The binder covered a patch of the glycine cleavage system transcriptional repressor from Rhodanobacter where β-strands lie beside an acidic helix. The strands offered valine, isoleucine, methionine and tyrosine side chains interspersed with carboxylates, and a loop bordered one end of the site.

Target sequence: MLIQTLTPSSQAPLLGLARRIADAGCNLSDARVSSLGDDTSLMLLATGAWDAVAKLETALAKLGRDEAIHLVHYRTEPREPSGNLLPYLVEVVAADRPGILVQIVEFFSRLQISVEQLSSMRYQAMQTGAAMFQAQFTVGIPAELHIAAVRDDFLEFCDGLNLDAIMDPVKF

Starting binder: MSERLSPLEERHLYIQGRRIIWKLRKILKKRRNNGGSGSDDDDREFRKELREILQEMRELMKEMREYLESQQ

Computed backbone of the complex, before any changes:
Amino acid sequence: MLIQTLTPSSQAPLLGLARRIADAGCNLSDARVSSLGDDTSLMLLATGAWDAVAKLETALAKLGRDEAIHLVHYRTEPREPSGNLLPYLVEVVAADRPGILVQIVEFFSRLQISVEQLSSMRYQAMQTGAAMFQAQFTVGIPAELHIAAVRDDFLEFCDGLNLDAIMDPVKF
Amino acid sequence: MSERLSPLEERHLYIQGRRIIWKLRKILKKRRNNGGSGSDDDDREFRKELREILQEMRELMKEMREYLESQQ
């Protein structure tokens, strides 16, 4: 079961959700917590037997009423393990301009490379005052692709767009 | 006021350095793959590409110098 909520950051119900998941007999298998502006987004994946998931659904409906929080929840399929995807970290920095993310996502889409995570931010370069854009991607690259060629193609693509970029394997 | 590079700015310097190294490796690999043909056009293209890399190094060095000067 996937659970989503967006609240003002002061009202983010992370502990309350985690408790209800455990109390229902579910496992909190994955979680994403993001603050954008003054709001906090929670996305939680709870797994369990059908009866534990049903108990959790009831508890979440009660929590939403009791805390006056809008919770969206629904049943979802377990993700099949992707045994042939290699995780890579991509970092891009450039002078800020419209369309940088779209251009990068289009590059990966053409190669059928999935973007697993993406975060970005803007900052002001201290020495020049220039508006800068930074983005970090975690991508899954099919092992059957020629990784060195994919990396070189990506770096060439970024160079042609005047983006400073790296693509490295994720290390533990 | 701010005498230190932010972590984002330090990371950016690193990534700029990685881009320069990648470009240099790329032009040297291209030169080896041409089998040392030695044509005037190949040599002009190599020198042009090397000058472009040098210009990028100068810009990176300028950023480093500006940071060091701001530490006064």

The binder was a 72-residue minibinder with two helices, the first of which lay along the target. All structures and binding outcomes here were computed by a model that judges the interface, and none was measured.

## Mutant 1: E66D

E66D left computed binding about the same. This position on the binder's second helix only grazed target Q127 with either acid, so shortening the side chain had little to disturb. The starting design remained the parent sequence.

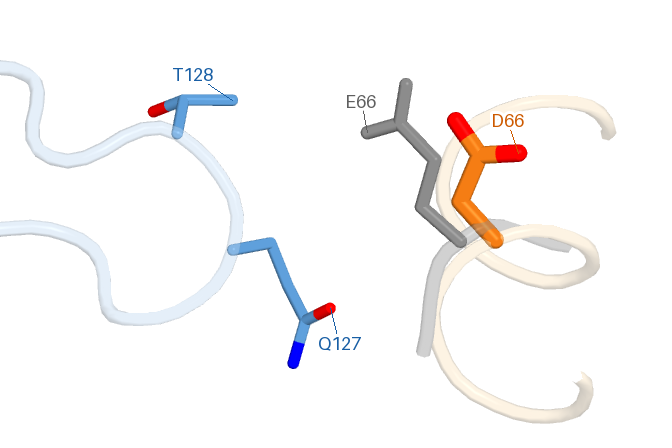
E66D beside target Q127 and T128, with the old side chain in gray, the new one in orange and target residues in blue. The close-ups each come from a single predicted structure, whose polar contacts are dashed; some don't hold up in repeat predictions, and the text doesn't count them.

## Mutant 2: E9M

E9M was predicted to impair binding and was dropped. Early in the first helix, binder E9 had rested against target M126 and hydrogen-bonded to its backbone. Methionine kept the packing but could not make that bond. Binder L8 also lost its packing against target Q134, as did binder R19 against target D159, so the cost may have extended beyond position 9.

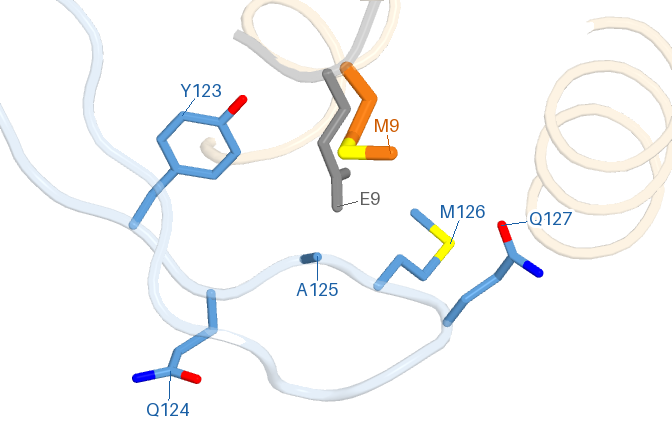
E9M with target Y123, Q124, A125, M126 and Q127.

## Mutant 3: R4E + R18L + R19M

Computed binding went down with R4E + R18L + R19M, and the parent sequence stood. In the first helix, R18 had formed a salt bridge with target D168, while R19 had paired with target D159 and D164 and hydrogen-bonded to N162. L18 still lay against target I166, and M19 against L155, C158 and D159, but the polar links were gone, as was binder H12's bond to target D164. Loop position 4 stayed at the fringe of target M126. Removing positive charge from opposite an acidic surface was the likely cause, though no mutation was isolated.

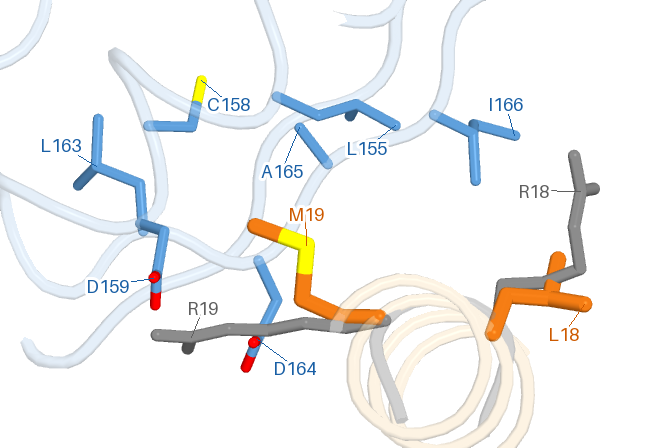
R19M and R18L with target L155, C158, D159, L163, D164, A165 and I166.

## Mutant 4: R4K + R18K + R19L

R4K + R18K + R19L was predicted to bind worse and was discarded. K4 remained peripheral, and K18 preserved both the packing against target I166 and the salt bridge to D168. L19 touched target L155 and D164 but gave up arginine's salt bridges and hydrogen bonding. That made position 19 the leading suspect, although the lysines may have contributed.

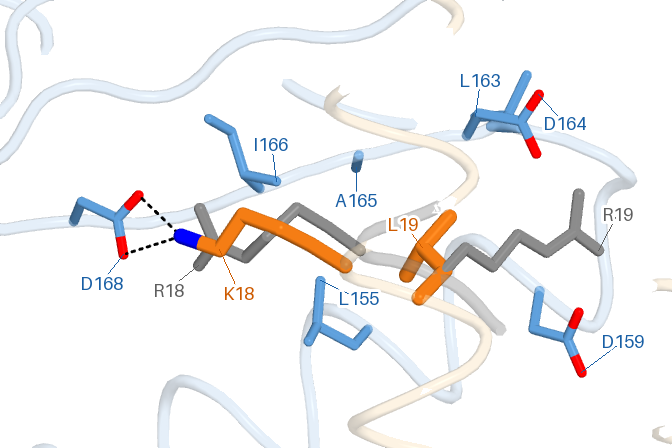
R19L and R18K with target L155, D159, L163, D164, A165, I166 and D168.

## Mutant 5: Q16R

Q16R was predicted to improve binding and entered the parent sequence. Glutamine at this first-helix position had scarcely reached target D164, whereas arginine packed against it. No salt bridge appeared in this structure, but a longer, positively charged side chain plausibly suited the acidic surroundings.

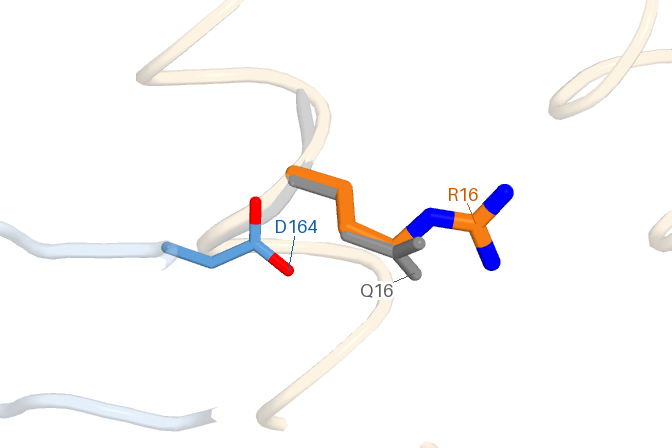
Q16R next to target D164.

## Mutant 6: I15L

I15L made no appreciable difference to predicted binding, so the parent sequence kept isoleucine. From the first helix, I15 had sat on target strand residues E91, D164, A165 and I166. Leucine exchanged A165 for V92 and V93, while binder R19 gained packing against target N162 and binder Y67 against target Q127. The strands apparently accepted either aliphatic shape.

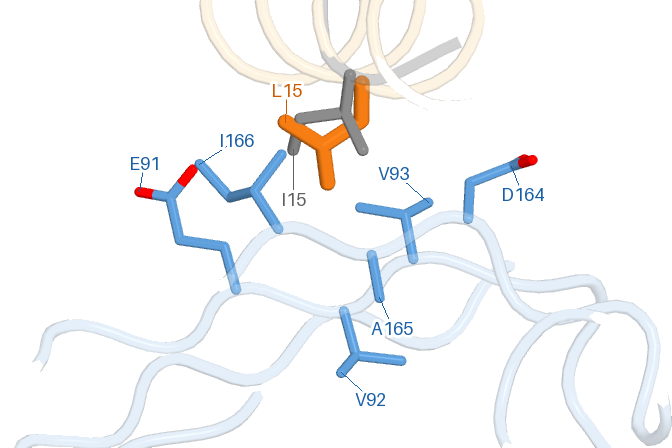
I15L with target E91, V92, V93, D164, A165 and I166.

## Mutant 7: R4Q

With R4Q, the binder was about as likely to bind as before, by the model, and the mutation was not kept. Both side chains merely brushed target M126 from the binder's opening loop. The charge here seemed dispensable, which pointed further toward the helix mutations as the trouble in mutants 3 and 4.

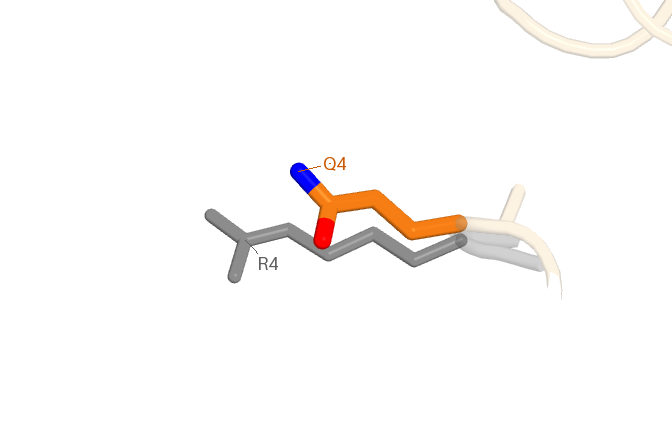
R4Q, with no target residue near enough to be drawn.

## Mutant 8: H12I

H12I lowered computed binding and was set aside. On the first helix, histidine had packed against target V93 and D164 and hydrogen-bonded to the latter. Isoleucine kept V93 and reached target Y123 but lost D164. Binder R19 gained packing against target N162 and L163, while binder E3 lost its contact with target M126 and E9 its backbone bond there. This partly greasy, partly acidic spot seemed to favor a side chain able to both pack and donate a hydrogen bond.

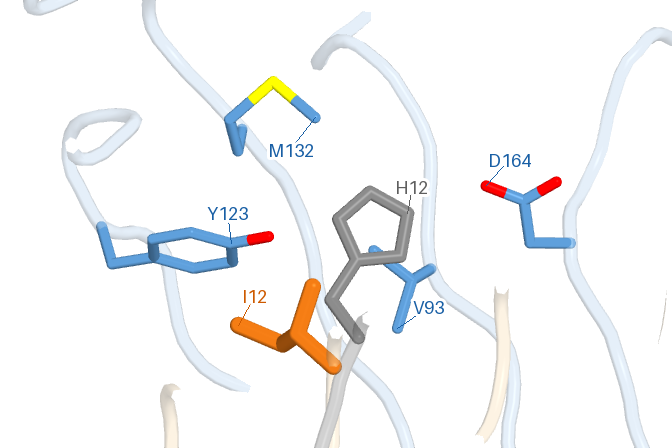
H12I with target V93, Y123, M132 and D164.

## Mutant 9: M1P + R11L + E63M

Predicted binding held level with M1P + R11L + E63M, leaving the parent sequence unchanged. On the first helix, R11L traded a salt bridge with target E91 for packing against E91 and Q134. Binder positions 1 and 63 had no lasting contact before or after. Elsewhere, binder R16 gained a salt bridge to target D164 and E66 met target Q127, while binder E3 left target M126 and R19 lost a bond to the backbone of target D159. These gains and losses may have offset one another.

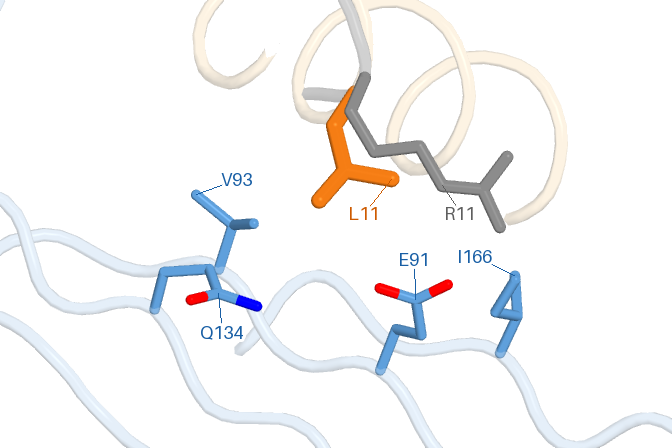
R11L with target E91, V93, Q134 and I166.

## Mutant 10: R11K + I15F + K26Y

R11K + I15F + K26Y, all in the first helix, made binding less likely by the model and was not retained. K11 kept the salt bridge to target E91, and F15 lay on target E91, V93, D164 and I166. Y26 packed against target D152 and E156 and hydrogen-bonded to E156, which lysine had only skimmed in the parent sequence.

Binder W22 and K29 gained contacts with target D152, but W22 lost target D159 and L8 lost target Q134. The bulky rings may have shifted how the helix sat, although the contacts gave no clear explanation and singled out no mutation.

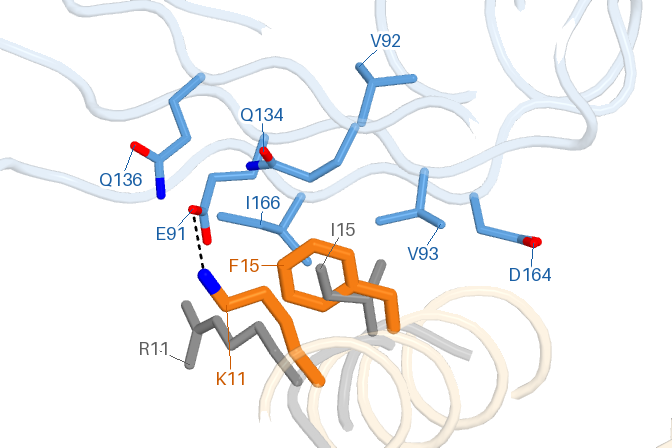
I15F and R11K with target E91, V92, V93, Q134, Q136, D164 and I166.

## Mutant 11: L5D + I15L + E63M

L5D + I15L + E63M was predicted to bind better and became the parent sequence. L15 again spread across target E91, V92, V93, D164 and I166. Neither position 5 in the opening loop nor position 63 in the second helix held a steady contact, before or after. Binder R16 gained a salt bridge to target D164, and binder R19 and E66 packed against target N162 and Q127, respectively. Binder E3 and W22 lost their packing against target M126 and D159.

The contacts did not fully explain the improvement, since I15L, E63M and each of these gains had appeared in neutral mutants. L5D or the combination may have mattered, but L5D was never tried alone.

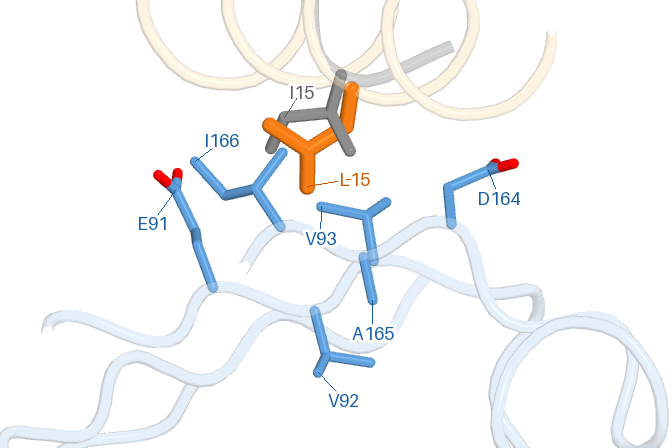
I15L among target E91, V92, V93, D164, A165 and I166.

## Mutant 12: M1P + E9A + G38P

M1P + E9A + G38P had little effect on computed binding and was not adopted. Both prolines occupied loop positions without stable target contact. Alanine gave up E9's packing and backbone hydrogen bond at target M126, so the loss of that bond alone was unlikely to explain the E9M result.

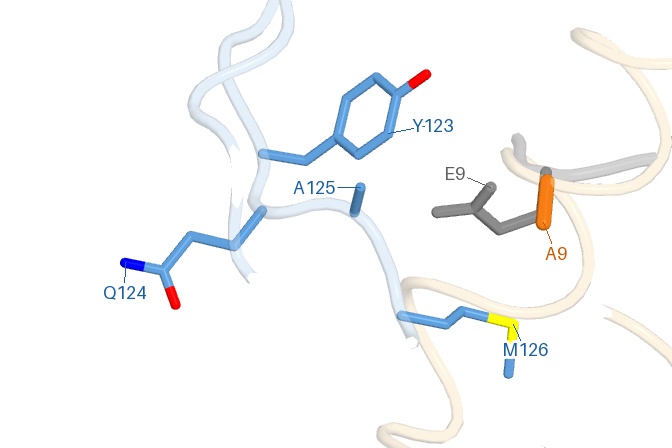
E9A with target Y123, Q124, A125 and M126.

## Mutant 13: R11L

R11L alone was predicted to bind about as well as the parent sequence, which kept arginine. The salt bridge to target E91 gave way to packing against target V93 and Q134. Nonpolar contact could apparently stand in for this charge pair.

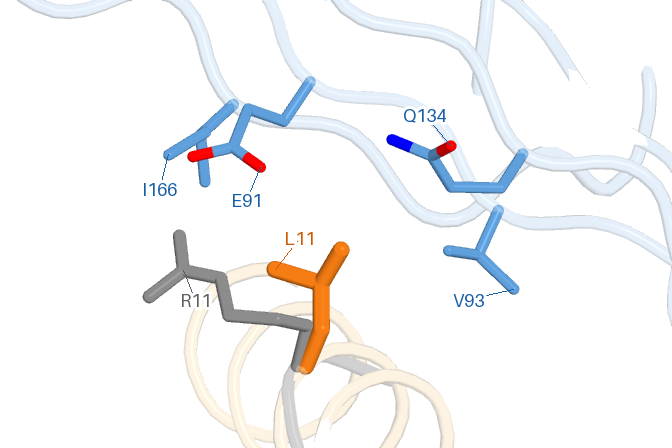
R11L near target E91, V93, Q134 and I166.

## Mutant 14: M1P + R11L + R31A

Computed binding was essentially unchanged by M1P + R11L + R31A, and none was carried forward. L11 again replaced the salt bridge to target E91 with packing against V93 and Q134. Binder position 1 and position 31, late in the first helix, stayed outside the interface.

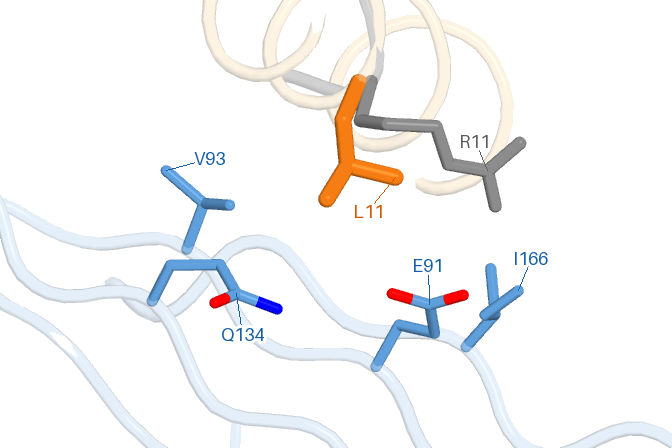
R11L alongside target E91, V93, Q134 and I166.

## Mutant 15: D43L

D43L was predicted to neither improve nor impair binding, and the parent sequence stayed. Neither aspartate nor leucine engaged the target from this second-helix position, which probably explained why so different a side chain was tolerated.

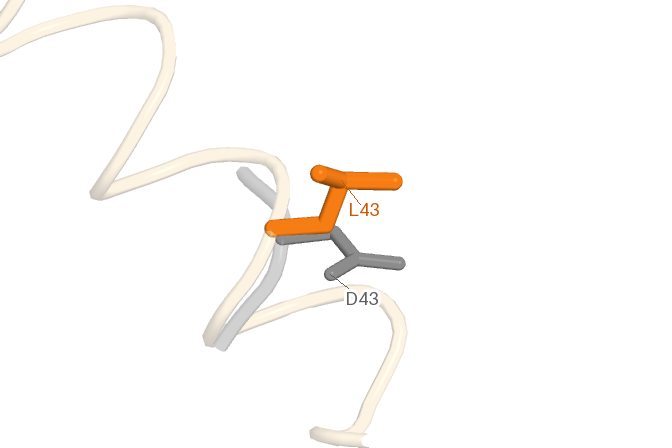
D43L, with no target residue close enough to show.

## Mutant 16: N34R

N34R left predicted binding where it was and was not taken up. At the far end of the first helix, neither residue made a persistent target contact. Added positive charge seemed to offer little without an acidic partner.

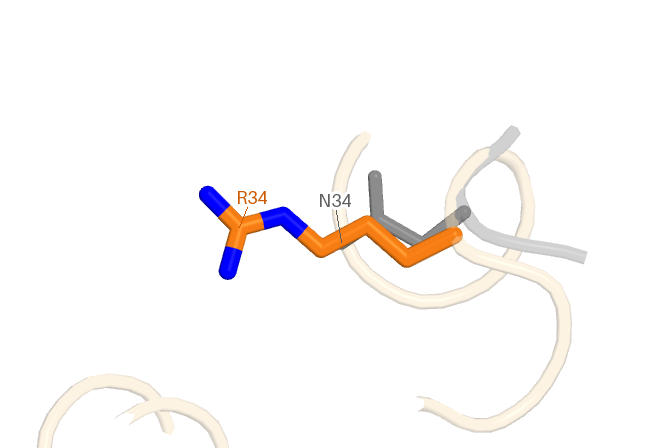
N34R, with no target residue within drawing range.

## The resulting design and what the target favored

The best design was mutant 11, which carried L5D + I15L + Q16R + E63M relative to the start. It was predicted to bind better than the starting binder, and its interface was modelled with confidence.

Final binder: MSERDSPLEERHLYLRGRRIIWKLRKILKKRRNNGGSGSDDDDREFRKELREILQEMRELMKMMREYLESQQ

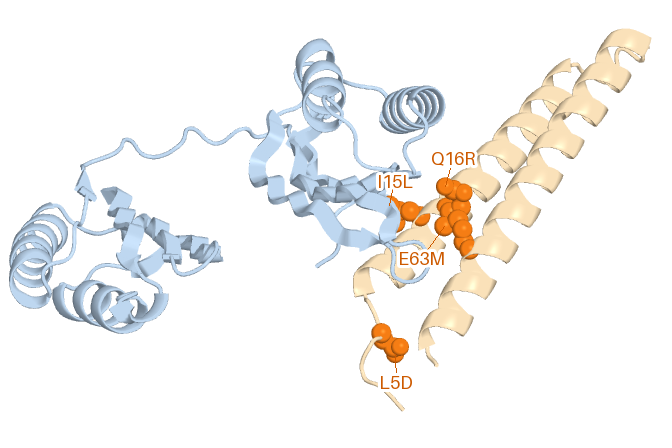
The whole final complex, with the target in pale blue, the binder in pale orange and side chains that differ from the start as orange spheres.

The predictions favored a helix presenting basic side chains to the target's acids. Binder R19 bridged target D159 and D164, and R16, the only mutation to help on its own, also paired with D164. Binder R18, K23 and K26 met target D168, D159 and E156, respectively, though their individual worth was not tested.

Along the strands, the predictions favored histidine at binder position 12, for packing and hydrogen bonding, and accepted leucine or isoleucine at 15. Binder L8 covered target M121 and Y123, while W22 lay on target L155 and E156 and hydrogen-bonded to D152, but neither was varied. Position 11 took arginine or leucine, and position 9 tolerated alanine.

The changes to avoid, by the model, were isoleucine at 12, methionine at 9 and probably nonpolar replacements for R19. Aromatic residues at 15 and 26 also warranted caution, although they were tried only together and with R11K. Single mutations at the fringe or away from the interface left computed binding about the same.